The target was a histidine kinase response regulator hybrid protein from Moritella.

Target sequence: MKCLIVEDNRAIALIMTRLVRKTSFERYSDCDHVTCADSVPSALNLLLEQQFDYVFLDLNLSDDLDGLRVLEYVRQQQKNIPIFIVTANNNIATVKQVIQLQPTDYLVKPVSKMNISRCLEKAKMAKTLNVAV

Starting binder sequence: PTPAERREAARREIAELRRKALERLKRMVARIERRRERLERAGGLSPEEIDRELDGGLDRLIDYQDRIVARADAIAAANQ

In silico complex, binder last:
Amino acid sequence: MKCLIVEDNRAIALIMTRLVRKTSFERYSDCDHVTCADSVPSALNLLLEQQFDYVFLDLNLSDDLDGLRVLEYVRQQQKNIPIFIVTANNNIATVKQVIQLQPTDYLVKPVSKMNISRCLEKAKMAKTLNVAV
Amino acid sequence: PTPAERREAARREIAELRRKALERLKRMVARIERRRERLERAGGLSPEEIDRELDGGLDRLIDYQDRIVARADAIAAANQ
């Protein structure tokens, strides 16, 4: 599968990349291909240029909650690709706002292998349904 | 303290645990990146050989993340 990670912190992006690749290999004997974007414009350009099977998205990139623009873009394009929010902050007002846009899941950093494993399972199921239909 | 006060204190404890963990993780990755840069500049190793040199550090980092998440979950469970 093809994964997009949207994260402006290089250290966190490398951790997430390793987790995704390691978890996909352990579960499916095949490493998912990971692409990283460090900004909203970069993420939107990649989503225009390529087809991704799932996305990990930080909401706080250069400004507070600016990552919501990526979630809005994907949902407006009627792409039902899984989007997993991964963020350092989970205050109640932010959660309510984000849920209205129907992310696939909402995770608070740091994330575990079990968290990633559950996300990859959801992404695999979503891809299987799209192919079979 | 009331049960509600204990739960609020637990939430603050978990938030501080996560904040400190993220700071440490950034430092751990910075160290790994500096080592990668040194190995690349020295030459003589393939990309695959360099990846093997760094695997132990990345695995320890991932194990640290798992322990932090488990600790946060334990604090939450003990104080619901």

All structures and binding outcomes described here were predicted by a model, and none was measured experimentally.

Round 1 introduced I62F in the binder's second helix, where Ile62 packed against target Arg18, Leu19 and Lys113. The variant ranked far worse than the starting sequence and was dropped. The model could not place it reliably on the target, possibly because a rigid aromatic ring did not fit the space that isoleucine occupied.

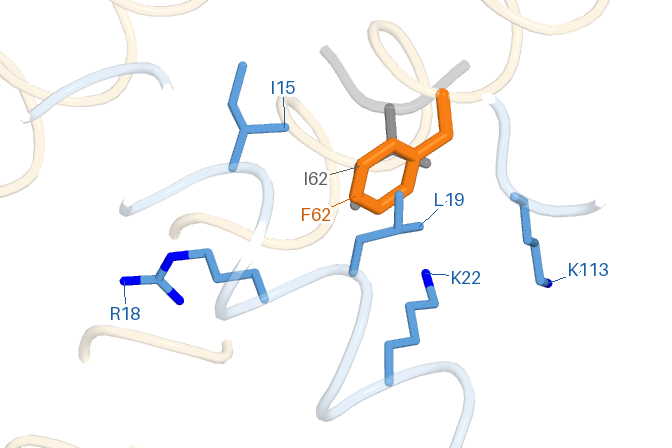
I62F beside target Ile15, Arg18, Leu19, Lys22 and Lys113, with the old side chain gray, the new one orange and target residues blue. Only one of the repeated predictions is pictured each time, with dashes for its possible hydrogen bonds; the description keeps to bonds found in a majority of the models.

Round 2 combined V29W and D55Q. Val29, in the first helix, touched target Ala11, Leu14 and Ile15, while Asp55, in the second, formed a salt bridge with target Arg18. The pair scored far below the parent sequence. No dependable complex emerged, and the bulk of tryptophan, the loss of the negative charge or both could have been responsible.

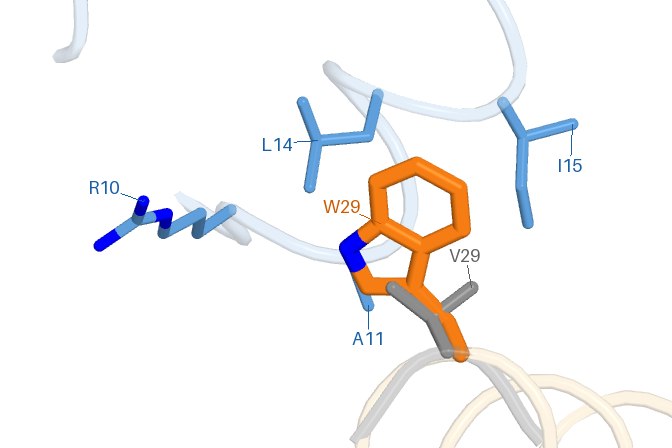
V29W laid onto the parent's pose, with target Arg10, Ala11, Leu14 and Ile15.

Round 3 paired E33D with V69E. Glu33, in the first helix, made a salt bridge to target Arg10 and touched Leu14; Val69, in the second, lay against target Val111 and Ser112. By the model, this variant was far less likely to bind. Its placement was uncertain. A shorter acid may have reached Arg10 poorly, or a charge may have been costly where valine had packed.

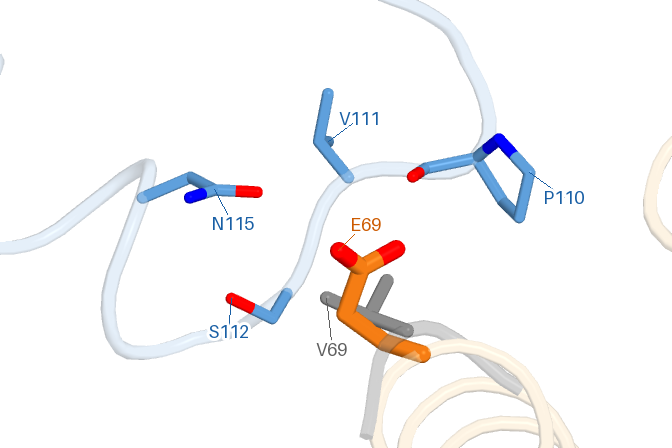
V69E superimposed on the parent's pose, near target Pro110, Val111, Ser112 and Asn115.

Round 4 tested Q65W at a second-helix glutamine that only grazed target Ile15, Leu19, Pro110 and Val111. It ranked worse, leaving the parent sequence unchanged. The binding arrangement became unclear, suggesting that glutamine's light contacts did not mean there was room for tryptophan.

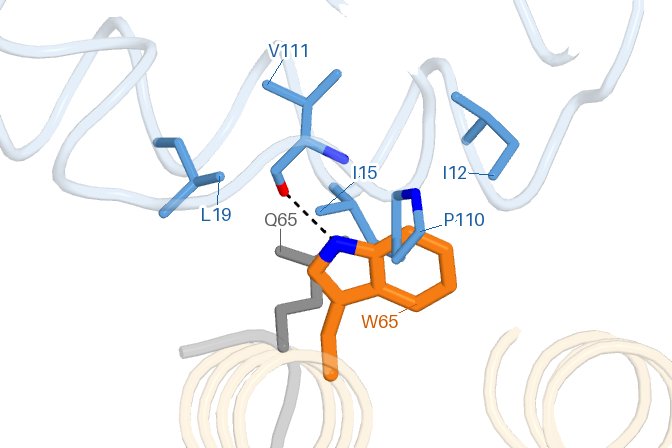
Q65W among target Ile12, Ile15, Leu19, Pro110 and Val111.

In round 5, V29R replaced the valine resting on target Ala11, Leu14 and Ile15. The variant scored far above the parent sequence and took its place. Arg29 packed against target Ala11, Ile12 and Ile15, presumably through the nonpolar stem of its side chain. Binder Glu40 gained a salt bridge to target Arg10, which binder Arg36 also met despite their like charges. Binder Arg18 and Leu22 lost contact with target Pro110, as did Glu33 with target Leu14. The benefit may therefore have come from a shift in how the helix sat, more than from arginine itself.

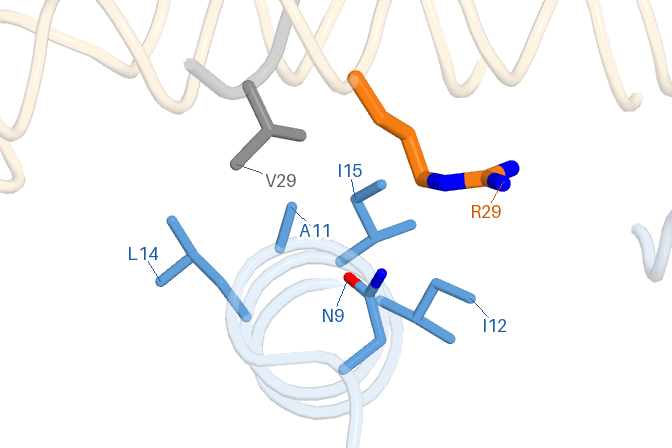
V29R with target Asn9, Ala11, Ile12, Leu14 and Ile15.

Round 6 made E33K, reversing the charge of the glutamate paired with target Arg10. The mutation was expected to hurt binding and was not kept. Lys33 found no lasting partner, and target Arg10 also lost its packing with binder Arg36 and its salt bridge with binder Glu40. Charge repulsion probably unsettled this cluster.

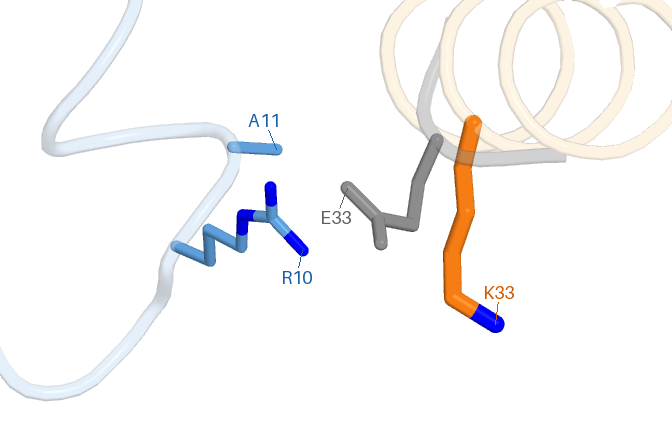
E33K near target Arg10 and Ala11.

Round 7 tried E33R at the same salt-bridging glutamate. It scored below the parent sequence. Arg33 made no consistent contact with the target, again suggesting that a basic side chain could not take over the glutamate's interactions.

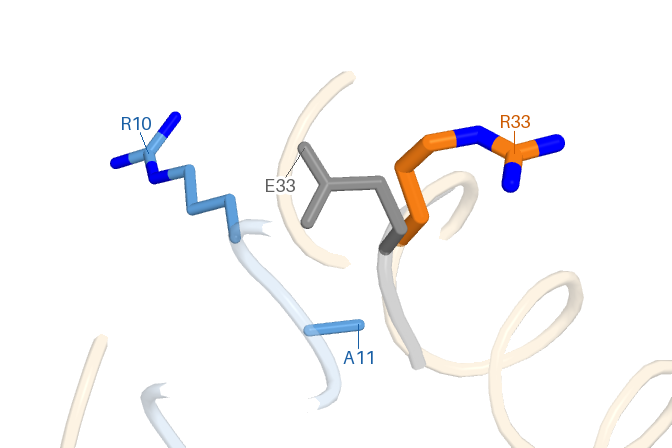
E33R near target Arg10 and Ala11.

In round 8, L61S put a small polar residue in place of a second-helix leucine that touched target Ile15. The ranking was essentially unchanged, and the parent sequence was retained. Ser61 did not engage the target, and binder Arg29 also lost target Ile15. Binder Ala21 and Leu22 picked up target Pro110, with Leu22 leaving Lys109, while binder Arg18 exchanged packing on target Val108 for a hydrogen bond to its backbone. These gains and losses may have cancelled out.

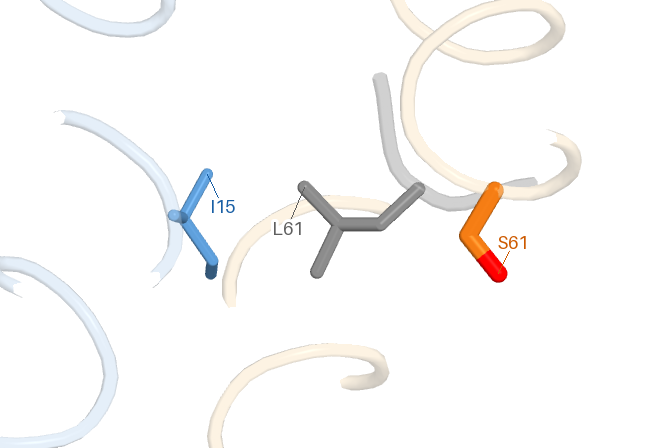
L61S opposite target Ile15.

Round 9 examined V69S, at a valine that now contacted target Pro110, Val111 and Ser112. The variant ranked far worse. The model found no convincing way to seat it, which suggested that nonpolar packing on this target loop was an anchor that serine could not supply. The earlier Glu69 variant was consistent with that reading.

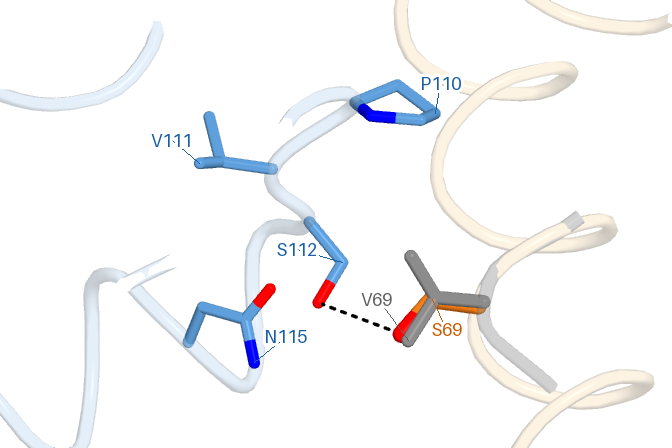
V69S with target Pro110, Val111, Ser112 and Asn115.

Round 10 introduced L22K in the first helix, where Leu22 leaned on target Lys109. The model rated this variant less likely to bind, and it was set aside. The new lysine held no stable contact, plausibly because the target's lysine repelled it.

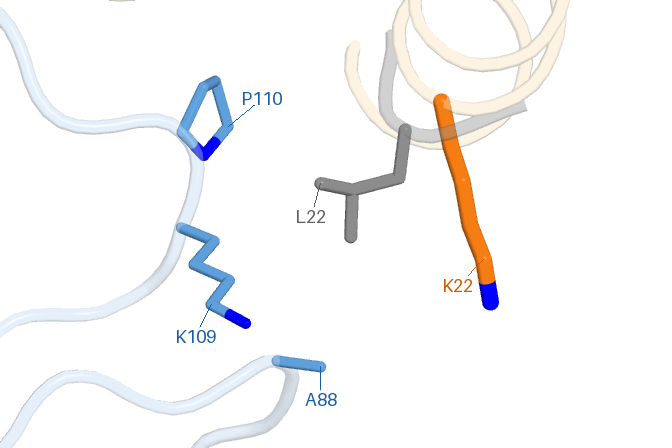
L22K beside target Ala88, Lys109 and Pro110.

Round 11 applied R36D to the first-helix arginine that packed against the similarly charged target Arg10. It scored far below the parent sequence. No reliable complex was predicted, although charge alone would have favored aspartate. The long arginine side chain may have provided useful packing, but the contacts did not establish a cause.

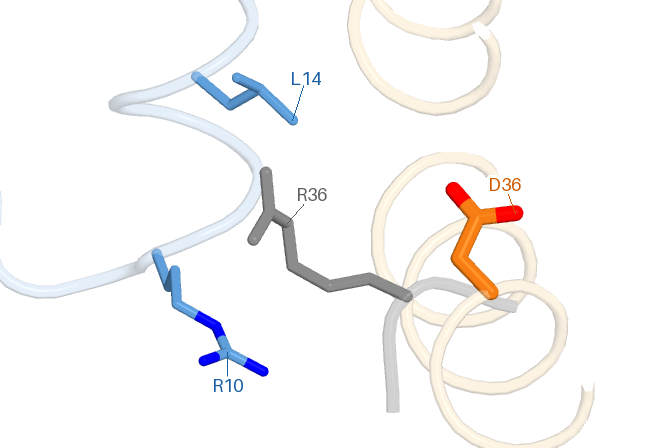
R36D laid onto the parent's pose, with target Arg10 and Leu14.

Round 12 combined L58Y and L61V in the second helix. Leu58 lay against target Leu14, Ile15 and Arg18, and Leu61 against Ile15. The double mutant ranked better and became the parent sequence. Both new residues kept the same partners, and binder Glu33 gained contact with target Ala11. A broad aromatic ring beside a smaller nonpolar neighbor may have matched the target helix more closely, though neither mutation was tested alone.

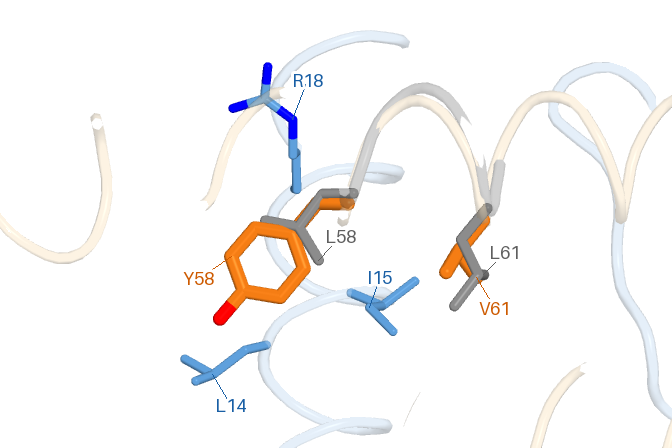
L58Y and L61V facing target Leu14, Ile15 and Arg18.

Round 13 tested L22M at the leucine touching target Lys109. It scored about level with the parent sequence and was not adopted. Met22 reached both Lys109 and Pro110 of the target, so a flexible nonpolar side chain appeared acceptable, but the added contact brought no evident advantage.

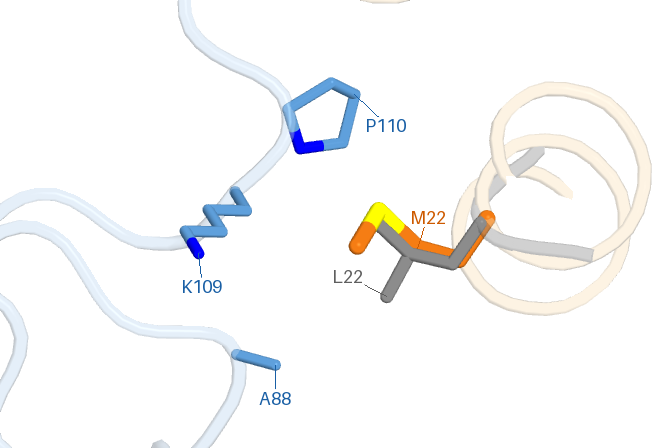
L22M with target Ala88, Lys109 and Pro110.

In round 14, L22Q placed a neutral polar group at that same contact with target Lys109. The variant was about as likely to bind, by the model, and leucine stayed. Gln22 only brushed Lys109. This packing thus seemed dispensable, pointing to positive charge as the likelier problem with L22K, albeit in an earlier parent.

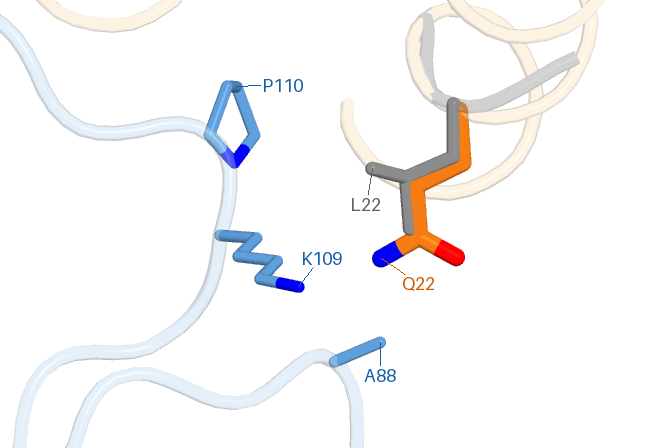
L22Q with target Ala88, Lys109 and Pro110.

Round 15 made I68T at a second-helix isoleucine resting on target Pro110. It was expected neither to help nor to hurt, and was not carried forward. Thr68 still met the proline, probably because threonine retained a branched shape and a methyl group.

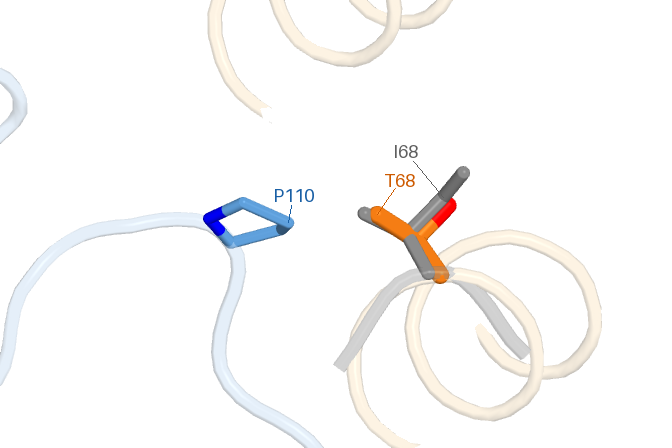
I68T next to target Pro110.

Round 16 introduced R29V, restoring the starting residue where arginine had been touching target Ala11, Ile12 and Ile15. The variant scored above the parent sequence and replaced it. Val29 kept Ala11 and Ile15, while binder Leu22, Leu25 and Lys26 gained contacts with target Pro110, Ile15 and Asn9, respectively. The charge of binder Arg36 no longer sat close to target Arg10, though Glu33 stopped packing on target Ala11 and Asp55 on target Arg18. Since the opposite mutation had ranked far better in round 5, the preference at position 29 apparently depended on the residues at 58 and 61, which shared target Ile15 with it.

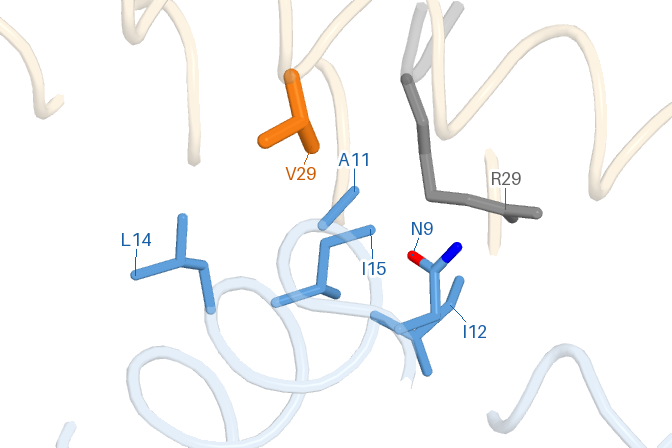
R29V with target Asn9, Ala11, Ile12, Leu14 and Ile15.

Round 17 tried L54V at a second-helix leucine in only marginal contact with target Arg18. It ranked about the same, so the parent sequence stood. Val54 remained peripheral, which probably explained the tolerance. Binder Asp55 gained a salt bridge to target Lys22, while the backbone of binder Asp51 lost a hydrogen bond to target Arg18.

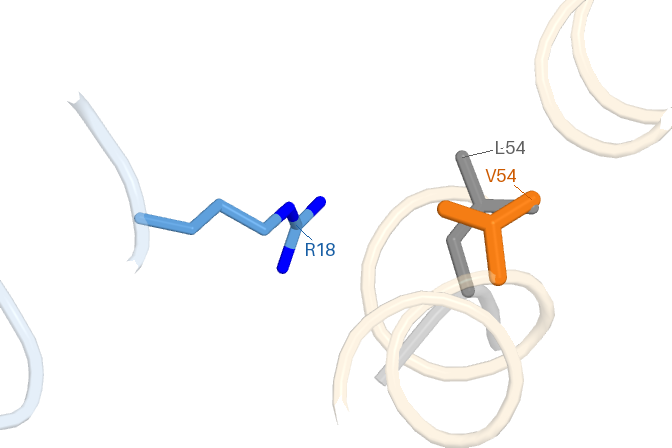
L54V near target Arg18.

Round 18 tested E33S, with Glu33 now packing against target Leu14. The variant ranked worse and was discarded. Ser33 merely skimmed target Ala11. Binder Leu25 lost target Ile15, and Lys26 lost target Asn9 and Ala11, while Val29 met target Ile12 and Arg36 moved against target Arg10. Serine was perhaps too short to hold the first helix in position as glutamate had.

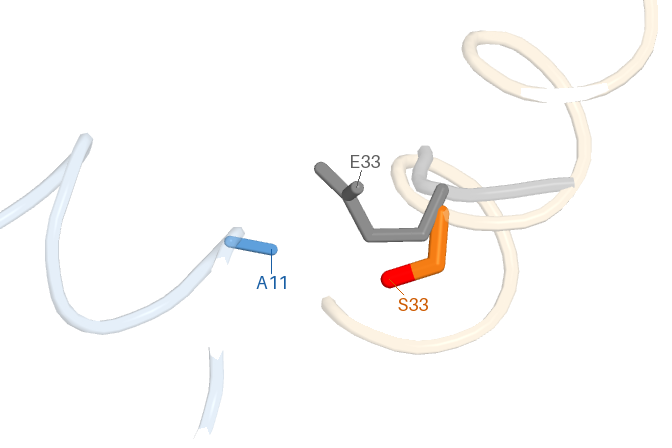
E33S near target Ala11, with the parent binder laid onto the variant's pose.

The best design overall came from round 16. It differed from the start only by L58Y and L61V, ranked far better than that sequence and had a confidently predicted interface.

Final binder sequence: PTPAERREAARREIAELRRKALERLKRMVARIERRRERLERAGGLSPEEIDRELDGGYDRVIDYQDRIVARADAIAAANQ

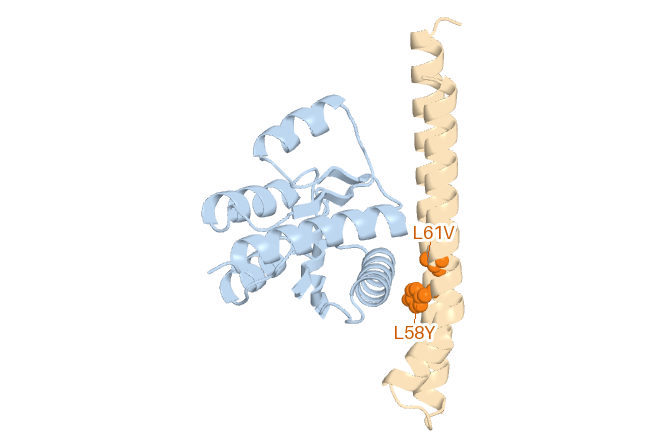
The final complex, with the target pale blue, the binder pale orange and the side chains changed by L58Y and L61V as orange spheres.

The predictions favored a binder covering two target patches. On the target helix bearing Ala11, Ile15, Arg18 and Leu19, they favored largely nonpolar packing from binder Leu25, Val29 and Ile62, with Tyr58 and Val61 taken as a pair. Arginine was preferred at position 29 only without that pair. Along the target loop from Lys109 to Ser112, binder Val69 appeared to need its nonpolar side chain, whereas position 68 accepted threonine and position 22 methionine or glutamine.

Polar binder residues completed the modelled interface. Glu33 was preferred to each single replacement tried, Asp51 and Asp55 paired with target Arg18, and Asp59 with target Lys22. Gln65 and Asp66 hydrogen-bonded to the backbone of target Val111 and Lys113, respectively. None of these aspartates was varied on its own. The predictions argued against large aromatic residues at binder positions 62 and 65, serine at 33 or 69, positive charge at 22 or 33, and aspartate in place of Arg36.